# Reviewing a nanobody against a Paraperlucidibaca dehydratase

The starting design was a 116-residue nanobody modelled against a helical surface of 4a-hydroxytetrahydrobiopterin dehydratase from Paraperlucidibaca. All structures and changes in binding described here were predicted, not measured.

Target sequence: MNTLWPQWQTRDDGLHIAMGFANFDAVQGFVTELMAWAQRNDHHPEVSFGYAQATVRWFSHDAGAITERDQRAARATQQLMTTWGATVS

Starting nanobody: QVQLVESGGGLVRTGGSLRLSCAASGSTFRIFAWKWYRQAPGLQREWIATINYRGSTFYASSVEGRFTGSRENEETVYLYLNNLEPEDTAVYYCEVILGPDFESYWGQGTQVTVSS

The two are predicted to dock like this:
Amino acid sequence: MNTLWPQWQTRDDGLHIAMGFANFDAVQGFVTELMAWAQRNDHHPEVSFGYAQATVRWFSHDAGAITERDQRAARATQQLMTTWGATVS
Amino acid sequence: QVQLVESGGGLVRTGGSLRLSCAASGSTFRIFAWKWYRQAPGLQREWIATINYRGSTFYASSVEGRFTGSRENEETVYLYLNNLEPEDTAVYYCEVILGPDFESYWGQGTQVTVSS
């Protein structure tokens, strides 16, 4: 079951989620794996992160809208969040 | 390719303990993470624990300090449930994530019931 969490925010510029981590090692693991996923799937997010938090935005610039690619990417983001113990903010 | 079987659920009193296990069979190459979830009636499935490929463990705040995950070997993990409360009553699920594309496999779940 890969339903998007209700904490994803749909905005004009994409699907947004914010999260916290236990430490920077978890942030680094999450961001590293998210970038690897993005490159393999040729779909790339906007990512902001700090010492123990991150935000992710998915948007399909070629379509000017949120598409199925963004939904798929959001589900992958959720998998990585639980893999690195991230909690929604 | 991968089949998961959870076991160890049952009926226990408040304050009791259980050990859940998740056994994987089939192709288990490149397990990326072992995850535990639970689902109480009428609620959404809740992530509660992870053991990832680096051996790091993470717990949801609702269970931290009471639940402990450990890996027995490449095919079996345990979740130790201690100081159980009635609100821990749920079906507990194991999920295995393979490879970098996050291929996901789930067991059928094991029921945990905590009585007052």

Numbering runs sequentially along each chain, without an antibody scheme. In CDR1, F32 lay against target E33, L80 and T83, while K35 hydrogen-bonded to target Q79, T82 and T83. CDR2 and framework W47 covered the target from T82 to G85, with CDR2 also reaching E33 and A26. In CDR3, E95 hydrogen-bonded to target Q79, P100 and D101 engaged target R40, and F102 rested on target W37, A76, Q79 and L80.

Each variant made one swap in the parent sequence, meaning the best design up to that point.

## Y53H

Y53 in CDR2 hydrogen-bonded to target E33 and leaned on target W84. Per the model, Y53H probably boosted affinity, and it joined the parent sequence. Histidine kept the hydrogen bond and packed against E33 instead of W84. Its smaller polar ring may have fitted better beside the carboxylate.

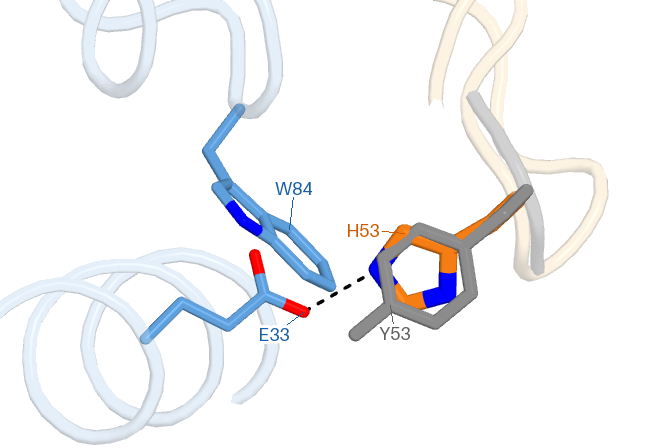
Y53H beside target E33 and W84, with the old side chain gray, the new one orange and target residues blue. Throughout, dashed lines are the polar contacts of just the one model drawn; the text counts only contacts that most of the models share.

## F58W

F58 in CDR2 lay across target A26, W84 and G85. The F58W change seemed to hurt predicted binding badly. Tryptophan traded A26 for target T83, and binder K35 lost its hydrogen bonds to target Q79. The larger ring may have displaced the binder, at a cost that new contacts elsewhere did not repay.

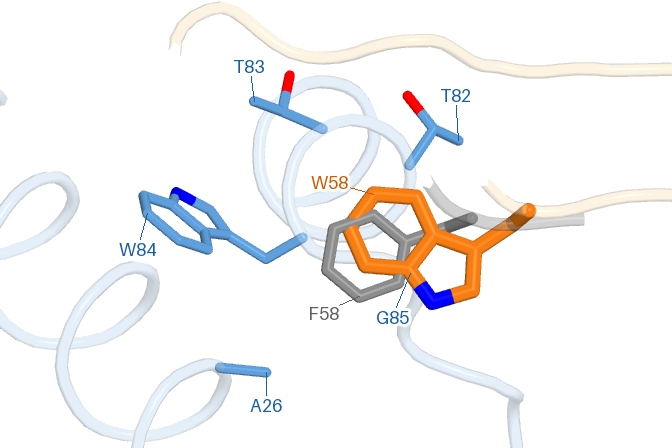
F58W with target A26, T82, T83, W84 and G85.

## F102L

F102 in CDR3 sat against target W37, A76 and L80. In silico, the F102L variant's affinity was on par with the parent's, and the parent was retained. Leucine reached the same residues, although a few contacts elsewhere lapsed. This patch apparently needed hydrophobic bulk more than an aromatic ring.

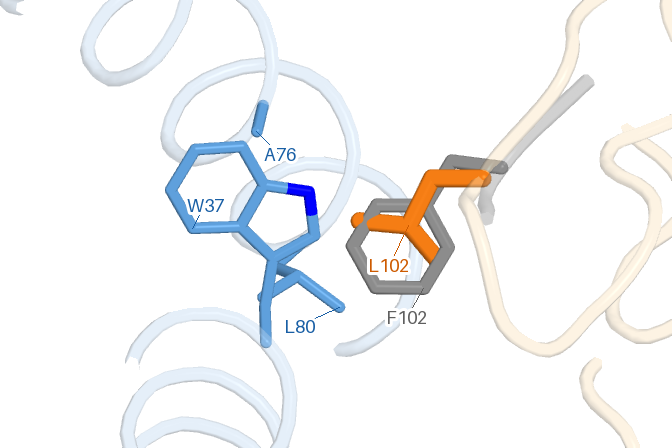
F102L against target W37, A76 and L80.

## H53K

H53 hydrogen-bonded to target E33 and packed against it. According to the model, H53K probably lowered affinity. Lysine made no lasting target contact, despite its complementary charge. A flexible chain may have been harder to hold in place than the rings of histidine or tyrosine.

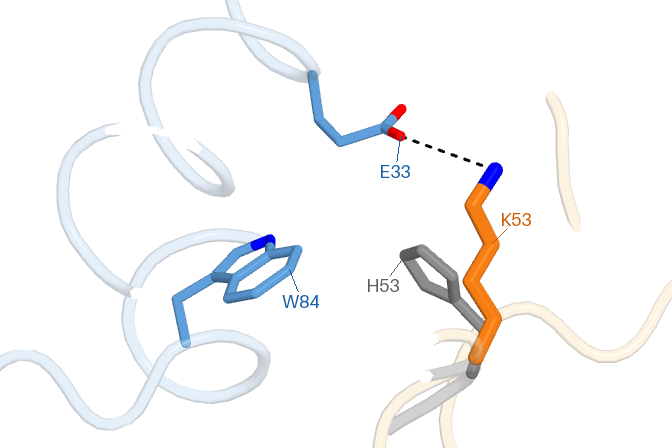
H53K near target E33 and W84.

## E103P

E103 in CDR3 had no consistent contact with the target. The E103P change appeared to do serious harm to predicted binding, and no reliable bound arrangement emerged. Proline restricts the backbone and removes its amide hydrogen, so it may have distorted the loop that presented neighboring F102.

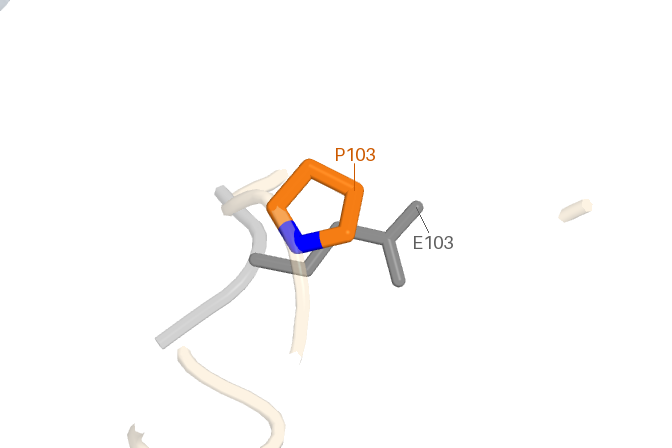
E103P overlaid on the parent's pose, with no target residue near enough to draw.

## E95S

E95 in CDR3 hydrogen-bonded to target Q79. In silico, the E95S variant's affinity declined relative to the parent's. Serine, probably too short, made no stable target contact, and binder K35 lost its hydrogen bond to target T83. Binder S104 picked up a bond to Q79, apparently without making up the difference.

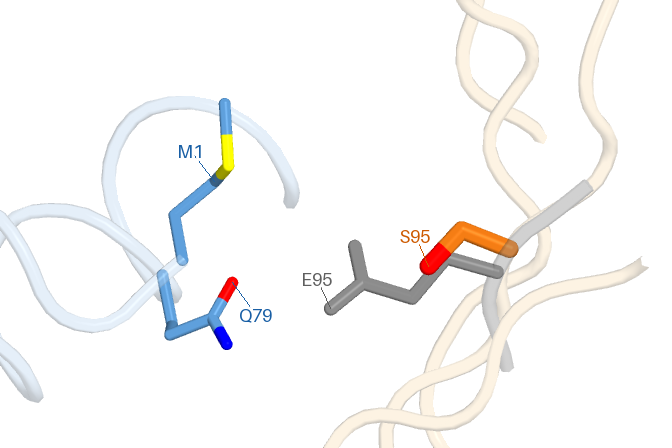
E95S with target M1 and Q79.

## R54I

R54 in CDR2 rested against target W84. Per the model, R54I probably weakened affinity. Isoleucine still touched W84, while binder H53 stopped packing on target E33. Arginine's long chain and flat, charged tip may have suited the indole better than a branched hydrocarbon, though the contacts did not settle this.

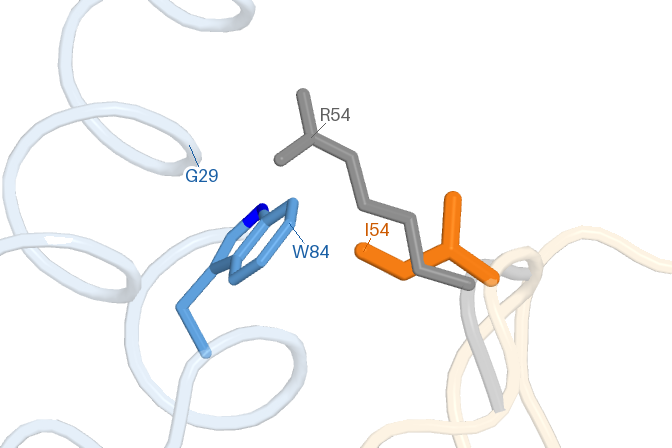
R54I near target G29 and W84.

## T50H

T50 in CDR2 hydrogen-bonded to the backbone of target T82 and nestled against T82 and T83. The T50H change seemed highly damaging to predicted binding. The model could not place the variant with confidence. A ring probably had no room where the small threonine had supplied both a hydroxyl and a close fit.

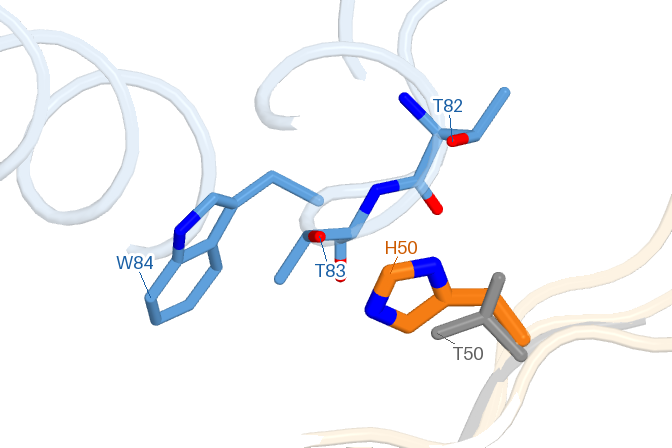
T50H overlaid on the parent's pose beside target T82, T83 and W84.

## S104G

S104 in CDR3 only grazed target Q79. In silico, the S104G variant's affinity fell below the parent's. Glycine made no persistent contact, and binder W47, H53 and F58 lost packing on target G85, E33 and A26, respectively. Added loop flexibility may have loosened the binder's overall seating.

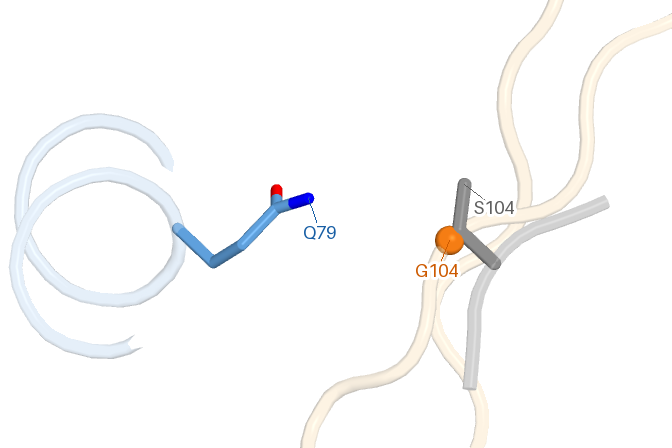
S104G near target Q79.

## N52Y

N52 in CDR2 hydrogen-bonded to the backbone of target T83. By the model's estimate, N52Y probably cut affinity sharply. No dependable pose was found, suggesting that tyrosine was too large for a position so near the target's main chain.

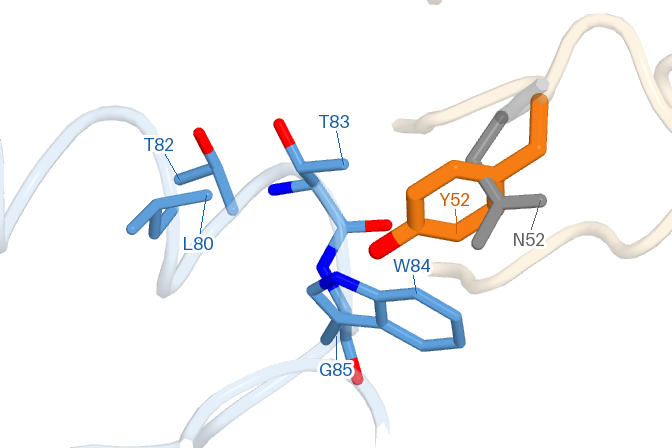
N52Y overlaid on the parent's pose with target L80, T82, T83, W84 and G85.

## I97T

I97 in CDR3 made only glancing contact with target Q79. The I97T change seemed to help predicted binding and was carried forward alongside Y53H. Threonine hydrogen-bonded to Q79, and binder A33 gained packing on target T83, while H53 lost packing on target E33. Threonine kept isoleucine's branching but offered a hydroxyl, probably a better partner for the glutamine amide.

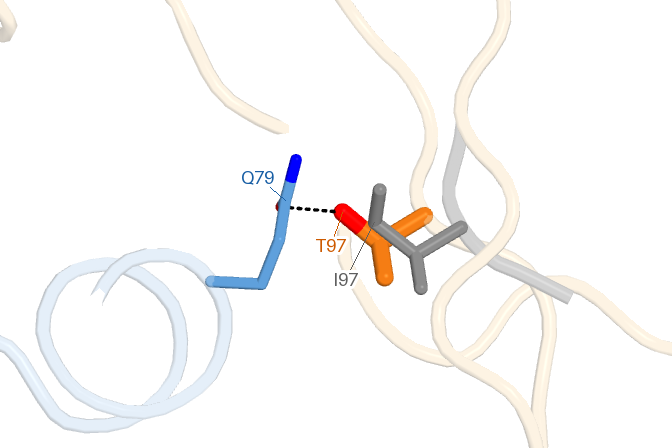
I97T beside target Q79.

## F58Q

F58 still spanned target A26, W84 and G85. In silico, the F58Q variant's affinity dropped far below the parent's. Glutamine touched W84 and G85 but, like tryptophan, missed A26. With both a larger ring and a polar chain faring poorly, this site appeared to favor phenylalanine's particular size and nonpolar face.

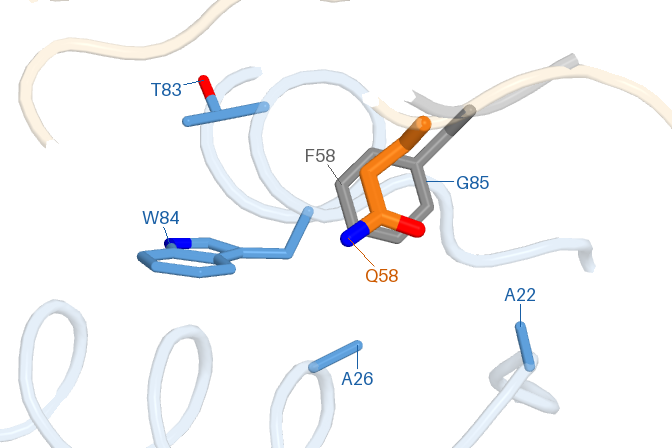
F58Q with target A22, A26, T83, W84 and G85.

## F29S

F29 in CDR1 had no sustained contact with the target. Per the model, F29S probably raised affinity, and it entered the parent sequence. Serine did not engage the target either. Binder S104 gained a hydrogen bond to target Q79 while K35 lost one, an exchange that did not explain the improvement. An indirect effect on CDR1's shape was possible.

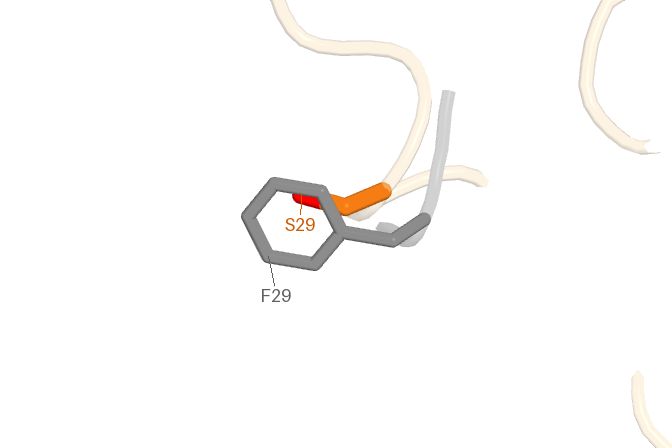
F29S, with no target residue near enough to draw.

## N52Y in the updated parent

With I97T and F29S present, N52 hydrogen-bonded to the backbone of target T83 and also packed against that residue. The N52Y change seemed to hurt predicted binding severely here too. The binder adopted a different pose, with tyrosine touching target T32 and E33 and hydrogen-bonding to E33. The relocation again suggested that the original site could not hold the ring.

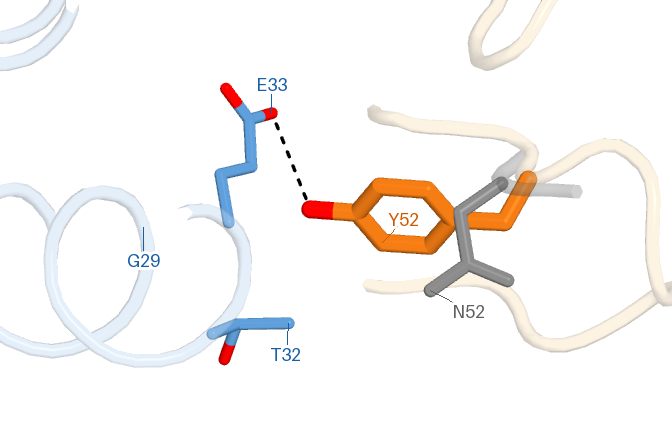
N52Y with the parent overlaid on the variant's pose, near target G29, T32 and E33.

## F32E

F32 in CDR1 lay against target E33 and T83. In silico, the F32E variant's affinity roughly matched the parent's, and the swap was not kept. Glutamate brought a negative charge close to E33. Binder T97 and S104 lost their hydrogen bonds to target Q79, while K35 regained one. The contacts left this tolerance unexplained, but the ring may have contributed little.

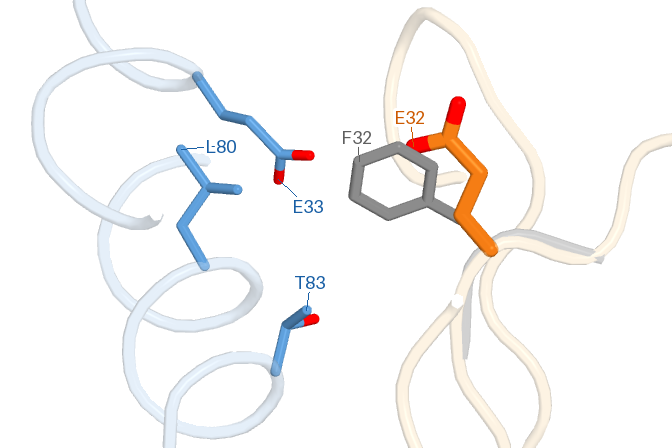
F32E near target E33, L80 and T83.

## F102P

In this parent, F102 covered target W37, A76, Q79 and L80. The model indicated that F102P probably reduced affinity. Proline kept Q79 and L80 but lost W37 and A76. Binder D101 gained a hydrogen bond to target N41, while E95 lost its bond to Q79 and F32 lost its packing. Unlike leucine, proline probably lacked the reach to fill the patch, and it may also have bent the loop.

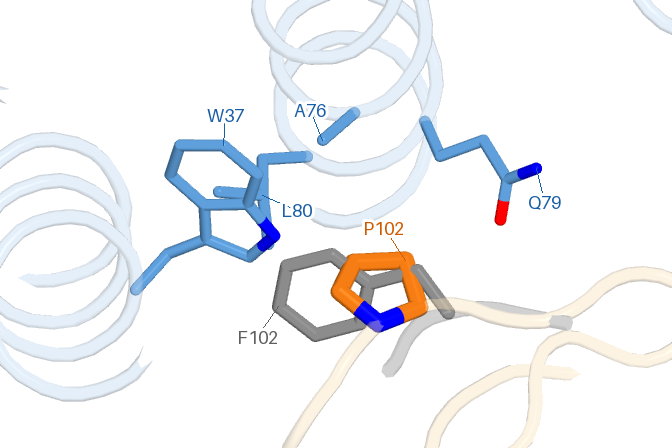
F102P with target W37, A76, Q79 and L80.

## The final design

The best design was F29S+Y53H+I97T. It was predicted to bind far better than the start, with a confidently modelled interface in which H53 again touched target W84.

Final nanobody: QVQLVESGGGLVRTGGSLRLSCAASGSTSRIFAWKWYRQAPGLQREWIATINHRGSTFYASSVEGRFTGSRENEETVYLYLNNLEPEDTAVYYCEVTLGPDFESYWGQGTQVTVSS

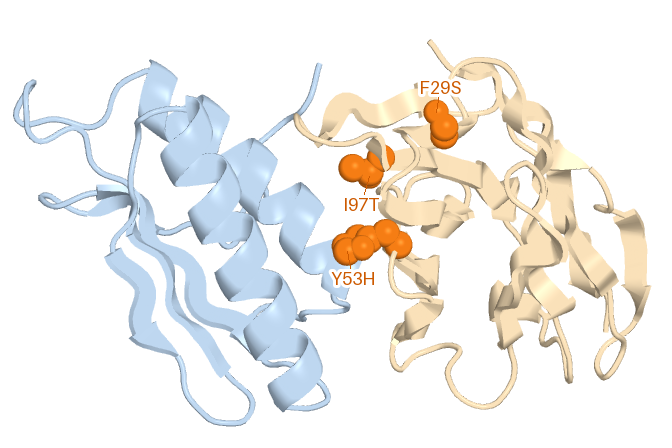
The final complex, with the target pale blue, the binder pale orange and side chains that differ from the start as orange spheres.

## What this target wants from a binder

The predictions favored compact polar side chains against the target's T82 and T83 backbone, supplied by binder T50 and N52. Around target Q79 they favored hydrogen-bonding partners: glutamate at binder position 95, threonine at 97 and serine at 104. Beside target E33, histidine at 53 did better than tyrosine or lysine.

Nonpolar packing centered on two patches. Target A26, W84 and G85 favored phenylalanine at binder position 58, with arginine at 54 also resting on W84. Target W37, A76 and L80 accepted either phenylalanine or leucine at 102. Binder K35, W47, P100 and D101, including the D101 salt bridge to target R40, also contributed contacts but were never varied.

The predictions argued against rings at 50 and 52, tryptophan or glutamine at 58, isoleucine at 54, serine at 95, proline at 102 or 103, and glycine at 104. Position 32 tolerated glutamate without benefit, and serine was preferred to phenylalanine at 29, although neither engaged the target.